# Side-chain replacements in a minibinder against a DNA polymerase V subunit

The target was the autoproteolytic subunit of translesion error-prone DNA polymerase V from Spirosoma.

Target sequence: MIDSLDPIPAENIFRLDPKRRQAIPYFSAQVQAGFPSPADNIIETSLNLQDLCVAHPDCTYFVKATGESMLGDYIFPGSILVVDSAIPIEMGNVVVCWLNGDCCVKRFLRVGKMIILEPSNENYSPIYVHKDRDTFRVLGVVTYVVSKPPRYVRPD

Starting minibinder: NEEEYEKIIEKFREILRKLVKENKKEEKKIKKNGKNGKLKEKLKRLRKKFSRKARRILYKLMEELEEAGMDSDEIVKDADKMEKEAEKELEE

In silico complex, binder last:
Amino acid sequence: MIDSLDPIPAENIFRLDPKRRQAIPYFSAQVQAGFPSPADNIIETSLNLQDLCVAHPDCTYFVKATGESMLGDYIFPGSILVVDSAIPIEMGNVVVCWLNGDCCVKRFLRVGKMIILEPSNENYSPIYVHKDRDTFRVLGVVTYVVSKPPRYVRPD
Amino acid sequence: NEEEYEKIIEKFREILRKLVKENKKEEKKIKKNGKNGKLKEKLKRLRKKFSRKARRILYKLMEELEEAGMDSDEIVKDADKMEKEAEKELEE
Repeated sequence: MIDSLDPIPAENIFRLDPKRRQAIPYFSAQVQAGFPSPADNIIETSLNLQDLCVAHPDCTYFVKATGESMLGDYIFPGSILVVDSAIPIEMGNVVVCWLNGDCCVKRFLRVGKMIILEPSNENYSPIYVHKDRDTFRVLGVVTYVVSKPPRYVRPD
Repeated sequence: NEEEYEKIIEKFREILRKLVKENKKEEKKIKKNGKNGKLKEKLKRLRKKFSRKARRILYKLMEELEEAGMDSDEIVKDADKMEKEAEKELEE
């Protein structure tokens, strides 16, 4: 039986370091068209990955995901979650939260007055948060997921 | 009251039973027309689609029971029971 919570260890939660910034060159968005033009190969500007992905640096955490409960939202074991605590939580957000001393990543749903933490994987069951019995706190909303692609596909 | 709760539960039991029936019909189509490697992948996608739809139906059931005044612990218990019944019927 698969544990519905799929907890994230505390050592996988990181506070953003706002003092360390590195500008990274980027090409224009035409790369996805599949055929570079002379204009597509010109570096038009530099981006700091922090500026691209982090709207609220003082309220942002990086969280290294574990487990497979959120595969349907492209969150894999080892994915880095950009978690923003300044964003108001809304229905359908993917959140990192604290439930009874454990940290996890789930989709936040409200059904009437009930809070449901929904996995994005059919093999996992929803978690029903009981206001009278559970200690529940949202760390923040997941705004970006950074995943390392596999190096190659192994034949089976 | 109990009569209102049972009316809601039966309503959603019927909706879910129809979903199971539709899923079994589509499963038979896939098995008739499927090629070996593609068959497993198509059946997996069908199961995913069923699970998503069934879960949304159960959430609507839970919402209606709450609006009718049912206790939240009983709502979860009834939703879990209905989910298990649907999974059992799907396997038959």

All structures and outcomes here were computed from models of the binding interface, and none was measured.

## Trial 1: I75W

I75W underperformed the starting design in silico. In the binder's third helix, I75 had rested against M114 on a target strand. With tryptophan there, the complex could not be modelled reliably, perhaps because the indole ring needed more room than isoleucine had occupied.

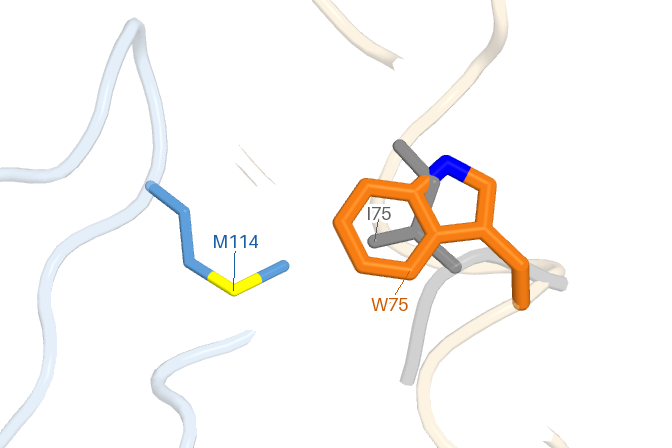
I75W beside target M114, with the old side chain in gray, the new one in orange and target residues in blue. Only one of the repeated predictions is pictured each time, with dashes for its possible hydrogen bonds; the discussion ignores those that don't recur across predictions.

## Trial 2: Y59H

Predicted affinity was far lower with Y59H. From the second helix, Y59 had covered target L109, V111, I116 and E118 and hydrogen-bonded to E118. The variant had no dependable binding geometry. Histidine, shorter and more polar, probably could not both cover the nonpolar strand surface and reach the carboxylate.

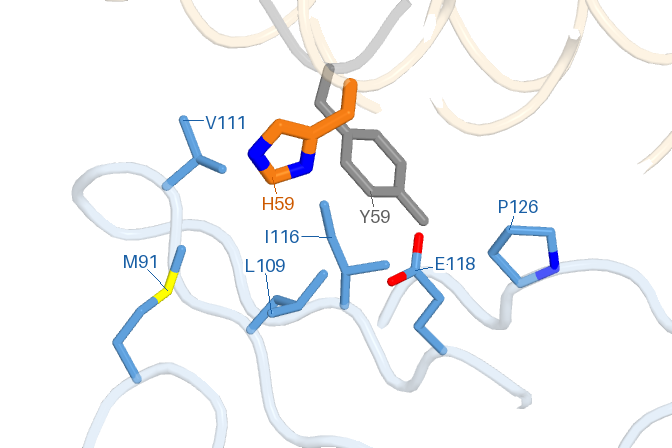
Y59H with target M91, L109, V111, I116, E118 and P126.

## Trial 3: E66Q

E66Q was computed to be favorable and became the incumbent. In the second helix, E66 had lain against target G112 and K113, hydrogen-bonding to the K113 backbone. Q66 bonded to the backbone of V111, K113 and M114 and rested against G112 and M114, although binder S72 lost its packing with M114. An amide can donate as well as accept hydrogen bonds, which plausibly suited this exposed main chain better than a carboxylate.

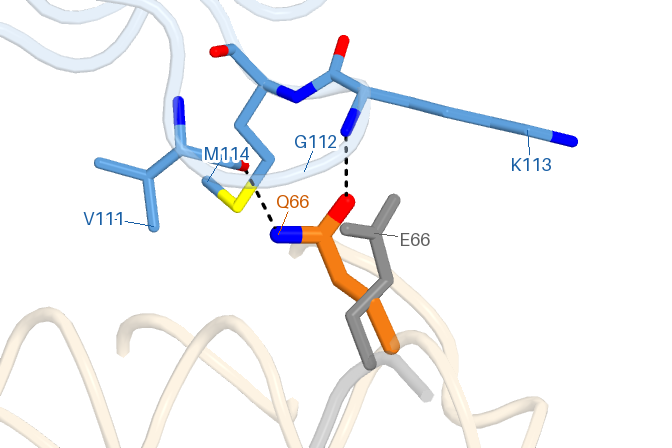
E66Q with target V111, G112, K113 and M114.

## Trial 4: R55Y

R55Y underperformed the incumbent by a wide margin in silico. R55, in the second helix, had leaned against P126 in a target loop, and the variant could not be placed with confidence. Aromatic rings often stack well with proline, so the result suggested that arginine's reach, flexibility or charge mattered beyond that contact.

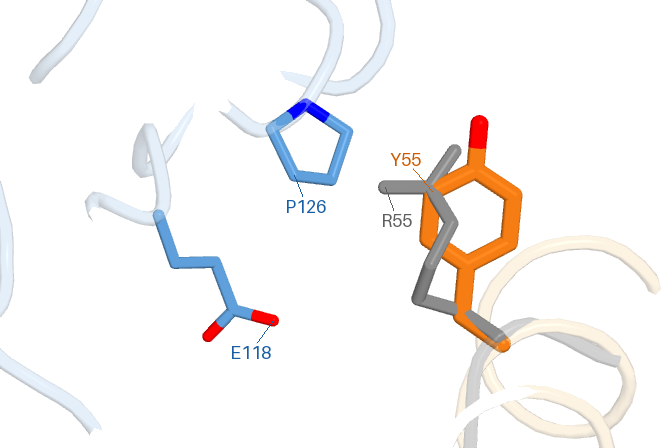
R55Y laid onto the earlier design's pose, with target E118 and P126.

## Trial 5: S72E

With S72E, predicted affinity was higher, and the replacement was carried forward. Serine in the third helix had only grazed target H130, whereas the longer glutamate reached M114. Elsewhere, binder R55 settled against E118 and gained hydrogen bonds to the backbone of P119 and N121, while salt bridges from binder K48 to E122 and binder R56 to E118 disappeared. The benefit may have come from this rearrangement as well as the local contact.

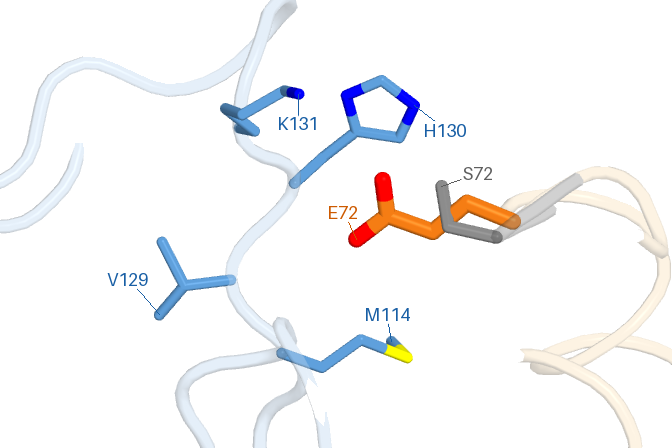
S72E with target M114, V129, H130 and K131.

## Trial 6: M62N

M62N was computed to be strongly unfavorable. M62, in the second helix, had nestled against target M114 and Y128, and the asparagine variant yielded no trustworthy complex. A short, polar amide was probably a poor substitute for a flexible, nonpolar chain that could follow the contours of these residues.

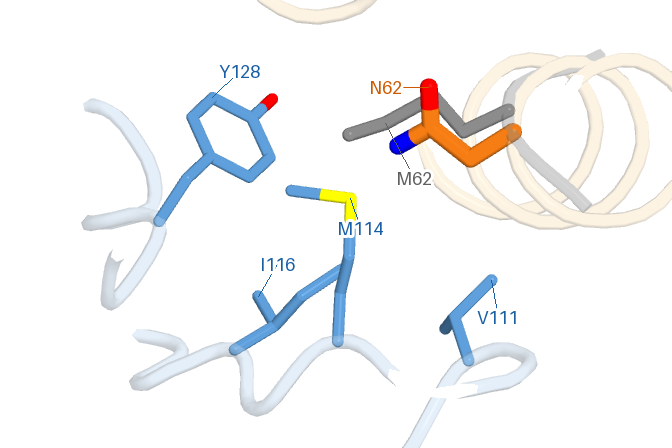
M62N laid onto the earlier design's pose, with target V111, M114, I116 and Y128.

## Trial 7: D73Q

Predicted affinity fell with D73Q. From the third helix, D73 had formed a hydrogen bond with target H130 and a salt bridge with R133. Neutral glutamine merely brushed both, suggesting that this loop preferred a carboxylate. Binder R55 also lost its bond to the N121 backbone, and binder Y59 its contact with P126.

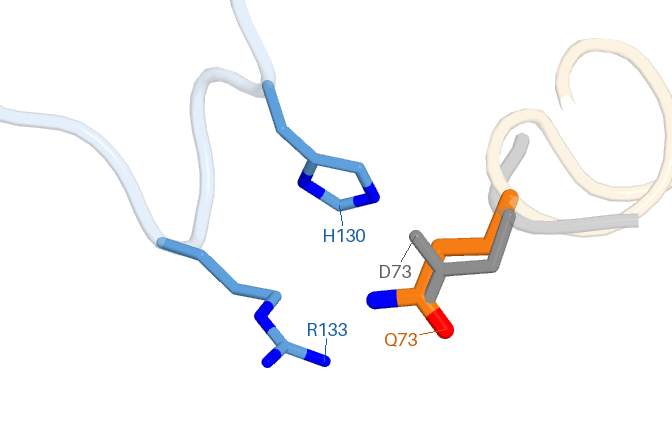
D73Q with target H130 and R133.

## Trial 8: E63V

In silico, E63V greatly underperformed the incumbent. E63, in the second helix, had made only glancing contact with target V111 and G112. Valine fitted against V111, and binder Q66 gained contact with K113, but binder R55 lost its packing with E118 and its bonds to the P119 and N121 backbone. Those distant losses apparently outweighed the new nonpolar contact.

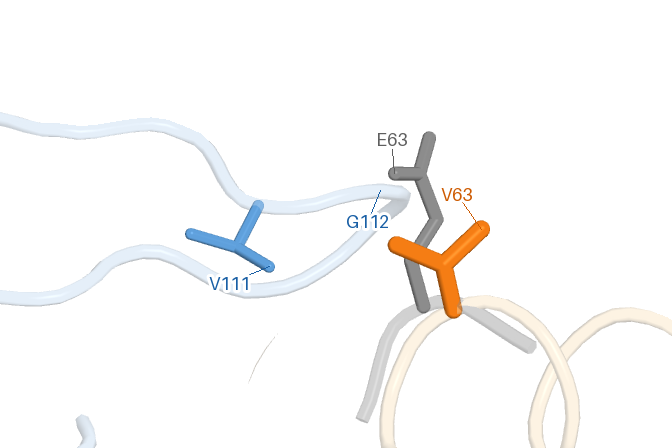
E63V with target V111 and G112.

## Trial 9: R55G

R55G gave a far lower predicted affinity. In the incumbent, R55 lay along target E118 and P126 and hydrogen-bonded to the backbone of P119, N121 and Y124, an arrangement suited to a guanidinium group with its spread of donors. The variant's placement was uncertain. Glycine had no side chain to supply these interactions and may also have loosened the helix.

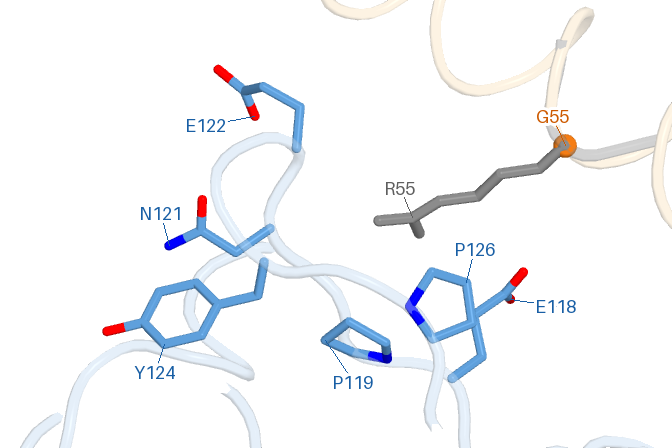
R55G laid onto the earlier design's pose, with target E118, P119, N121, E122, Y124 and P126.

## Trial 10: K44E + R55L + E83W

The combination K44E + R55L + E83W was computed to be highly unfavorable. Binder K44, in the second helix, had skimmed target E122, and binder E83, in the third, had skimmed S125 and P126. No reliable complex emerged. Leucine could not reproduce the hydrogen bonds of R55, making it a likely contributor, but the three effects could not be separated.

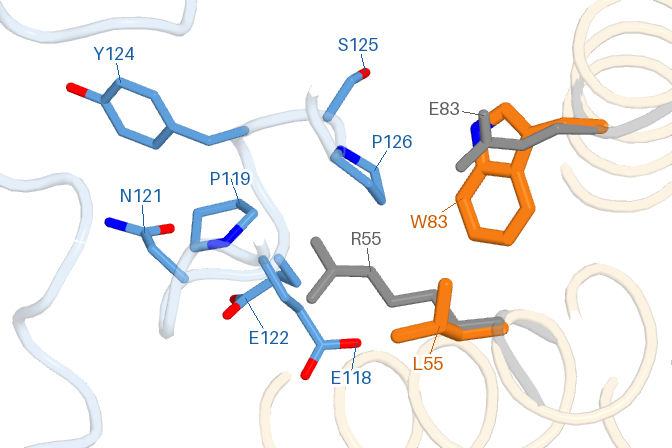
R55L and E83W laid onto the earlier design's pose, with target E118, P119, N121, E122, Y124, S125 and P126.

## Trial 11: R55Q

Predicted affinity dropped sharply with R55Q. Glutamine kept the contact with target P126 but lost the packing with E118 and the backbone bonds to P119, N121 and Y124. Binder Y59 also slipped away from P126. Polarity alone seemed insufficient: like the other replacements tried here, glutamine lacked arginine's long chain and charged, hydrogen-bonding tip.

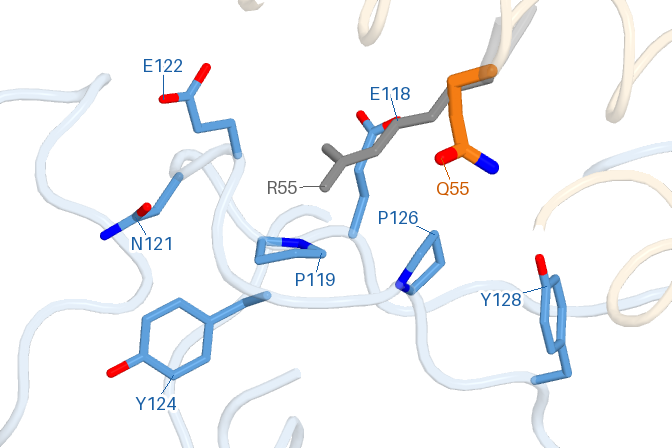
R55Q with target E118, P119, N121, E122, Y124, P126 and Y128.

## Trial 12: E63H

E63H proved strongly unfavorable in the computation. Histidine stayed at the fringe of target V111 and G112, much as glutamate had. Yet binder R55 again lost its packing with E118 and its bonds to the P119 and N121 backbone. The local contacts did not explain this distant effect.

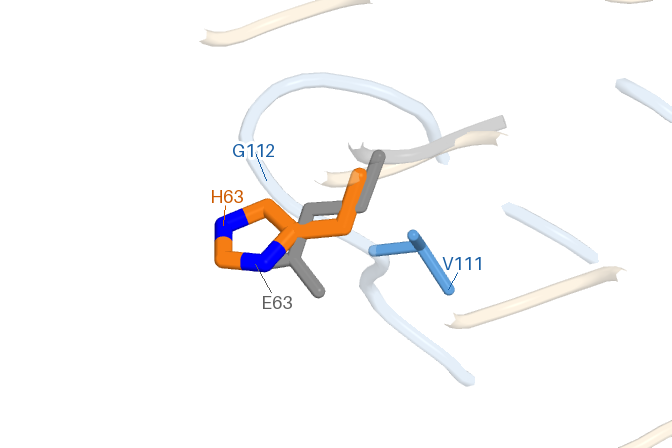
E63H with target V111 and G112.

## Trial 13: L61M

L61M outperformed the incumbent in silico and took its place. Neither leucine nor methionine at this second-helix position made lasting contact with the target, so the contacts offered no explanation. A change in the binder's internal packing was one possibility.

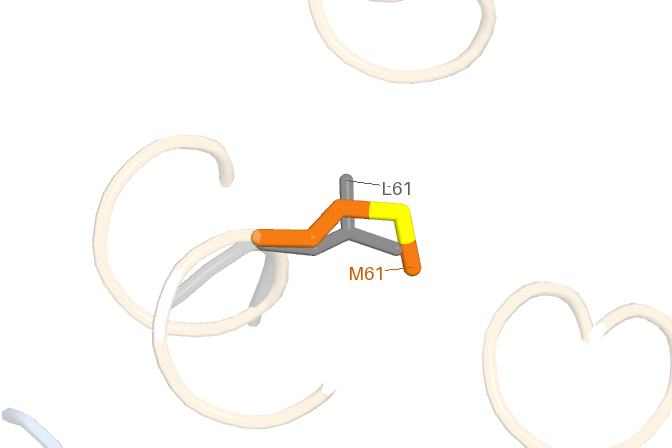
L61M, with no target residue close enough to be drawn.

## Trial 14: E63K

For E63K, predicted affinity was much lower. Lysine only brushed target V111, and binder R55 once more lost its bonds to the P119 and N121 backbone. Valine, histidine and lysine had now produced similar losses despite their different chemistry. All removed a negative charge, hinting that E63 supported the binding geometry indirectly.

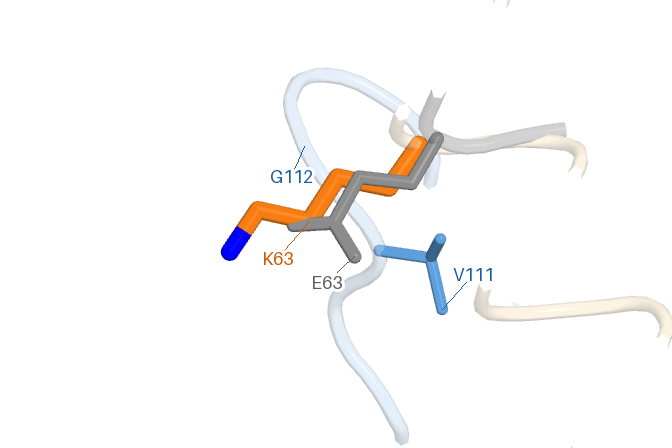
E63K with target V111 and G112.

## Trial 15: K44E

On its own, K44E underperformed in silico. The faint contact between K44 and target E122 vanished, along with the packing of binder R47 against E122 and the bond from binder R55 to the N121 backbone. Reversing the charge near an acidic residue may have pushed this part of the second helix away from the target loop.

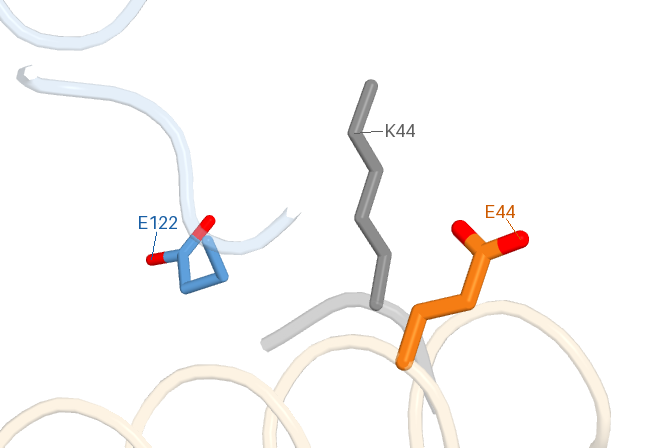
K44E with target E122.

## Trial 16: R55A + Q66L + E87D

Together, R55A + Q66L + E87D gave a far lower predicted affinity. Binder R55 had been making its backbone bonds and a salt bridge to target E118, binder Q66 had bonded to the V111 and K113 backbone, and binder E87, in the third helix, had rested against M1. The variant could not be positioned reliably. Alanine and leucine side chains cannot hydrogen-bond, and aspartate has less reach than glutamate, but no single replacement could be blamed.

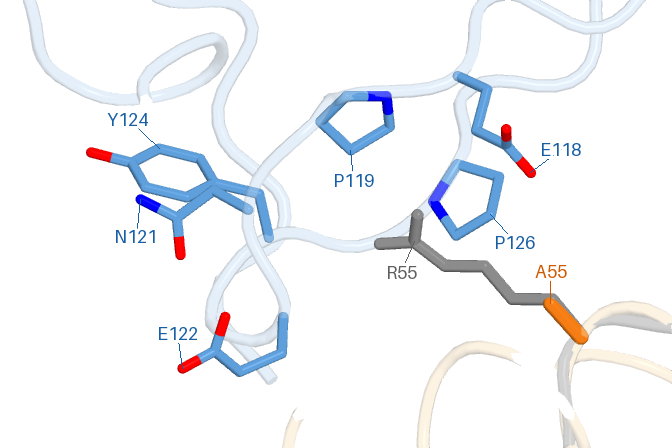
R55A laid onto the earlier design's pose, with target E118, P119, N121, E122, Y124 and P126.

## Trial 17: M62F

The computed effect of M62F was highly unfavorable. Where methionine had fitted against target M114 and Y128, phenylalanine left the binding mode unresolved. Since both a small polar residue and a rigid aromatic one had fared poorly, the site appeared to need methionine's shape and flexibility as well as its nonpolar character.

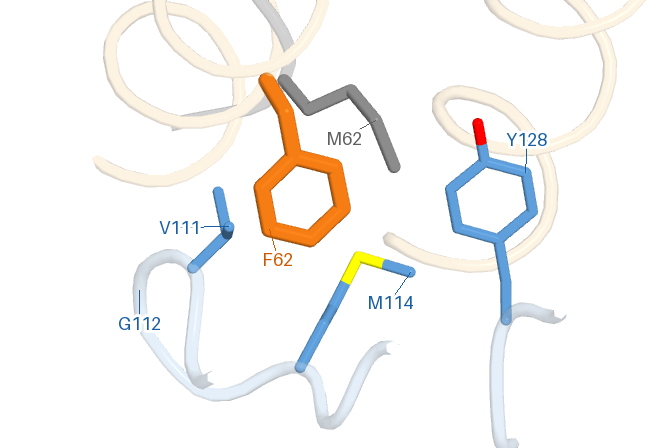
M62F laid onto the earlier design's pose, with target V111, G112, M114 and Y128.

## Trial 18: M70L + V76I + D80K

M70L + V76I + D80K raised predicted affinity, and all three were retained. Position 70, in a binder loop, stayed clear of the target. In the third helix, V76 had contacted target Y128, while the larger I76 also reached M114 and H130. K80 lay against Y128, which the shorter aspartate had only grazed. Binder M62 gained contact with I116, and binder E72 met K131 and hydrogen-bonded to its backbone. Fuller packing around Y128 plausibly helped, although no replacement was tested alone.

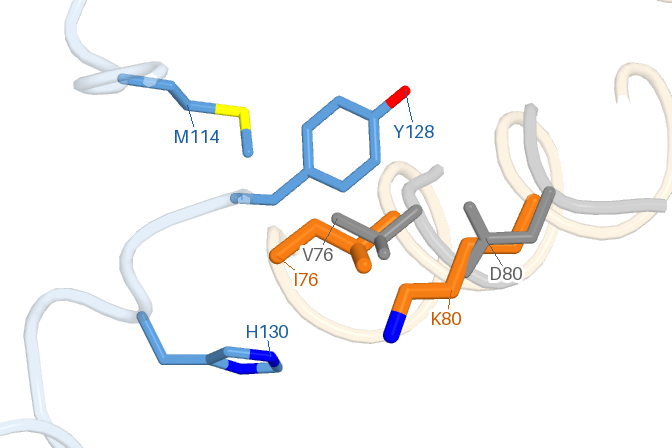
V76I and D80K with target M114, Y128 and H130.

## The resulting design

The best design carried L61M + Q66 in place of E66, together with M70L + S72E + V76I + D80K. It far outperformed the starting minibinder in silico, and its interface was modelled with confidence.

Final sequence: NEEEYEKIIEKFREILRKLVKENKKEEKKIKKNGKNGKLKEKLKRLRKKFSRKARRILYKMMEELQEAGLDEDEIIKDAKKMEKEAEKELEE

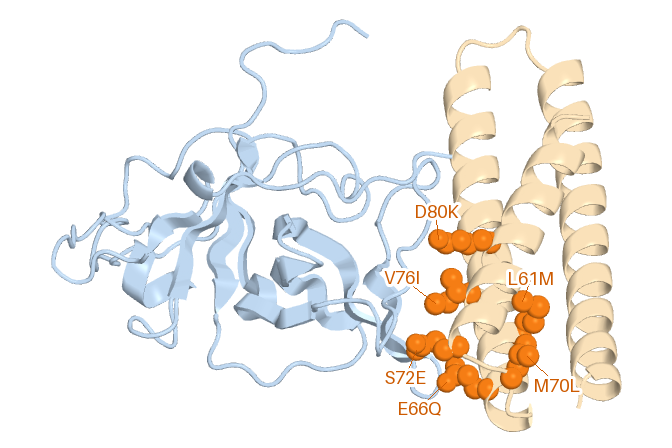
The final complex, with the target in pale blue, the binder in pale orange and side chains that differ from the start as orange spheres.

## What the target asks of a binder

On the binder's second helix, the predictions favored arginine at 55 to engage the target backbone at P119, N121 and Y124, and tyrosine at 59 to cover the nonpolar strand surface and bond to E118. They favored flexible methionine at 62 against M114, I116 and Y128, and glutamine at 66 for the backbone at V111 and K113.

On the third helix, they favored glutamate at 72 near M114 and K131, and aspartate at 73 for H130 and R133. Isoleucine at 76 and lysine at 80 added packing around Y128, but were supported only as a set with leucine at 70. Methionine at 61 was preferred without any lasting target contact.

The predictions argued against bulky aromatics at 62 or 75, a short polar residue at 62, histidine at 59, a neutral amide at 73 and an acid at 44 near target E122. Every replacement tried at 55 or 63 fared poorly, and the case of E63 showed that even a residue with little target contact could be worth keeping.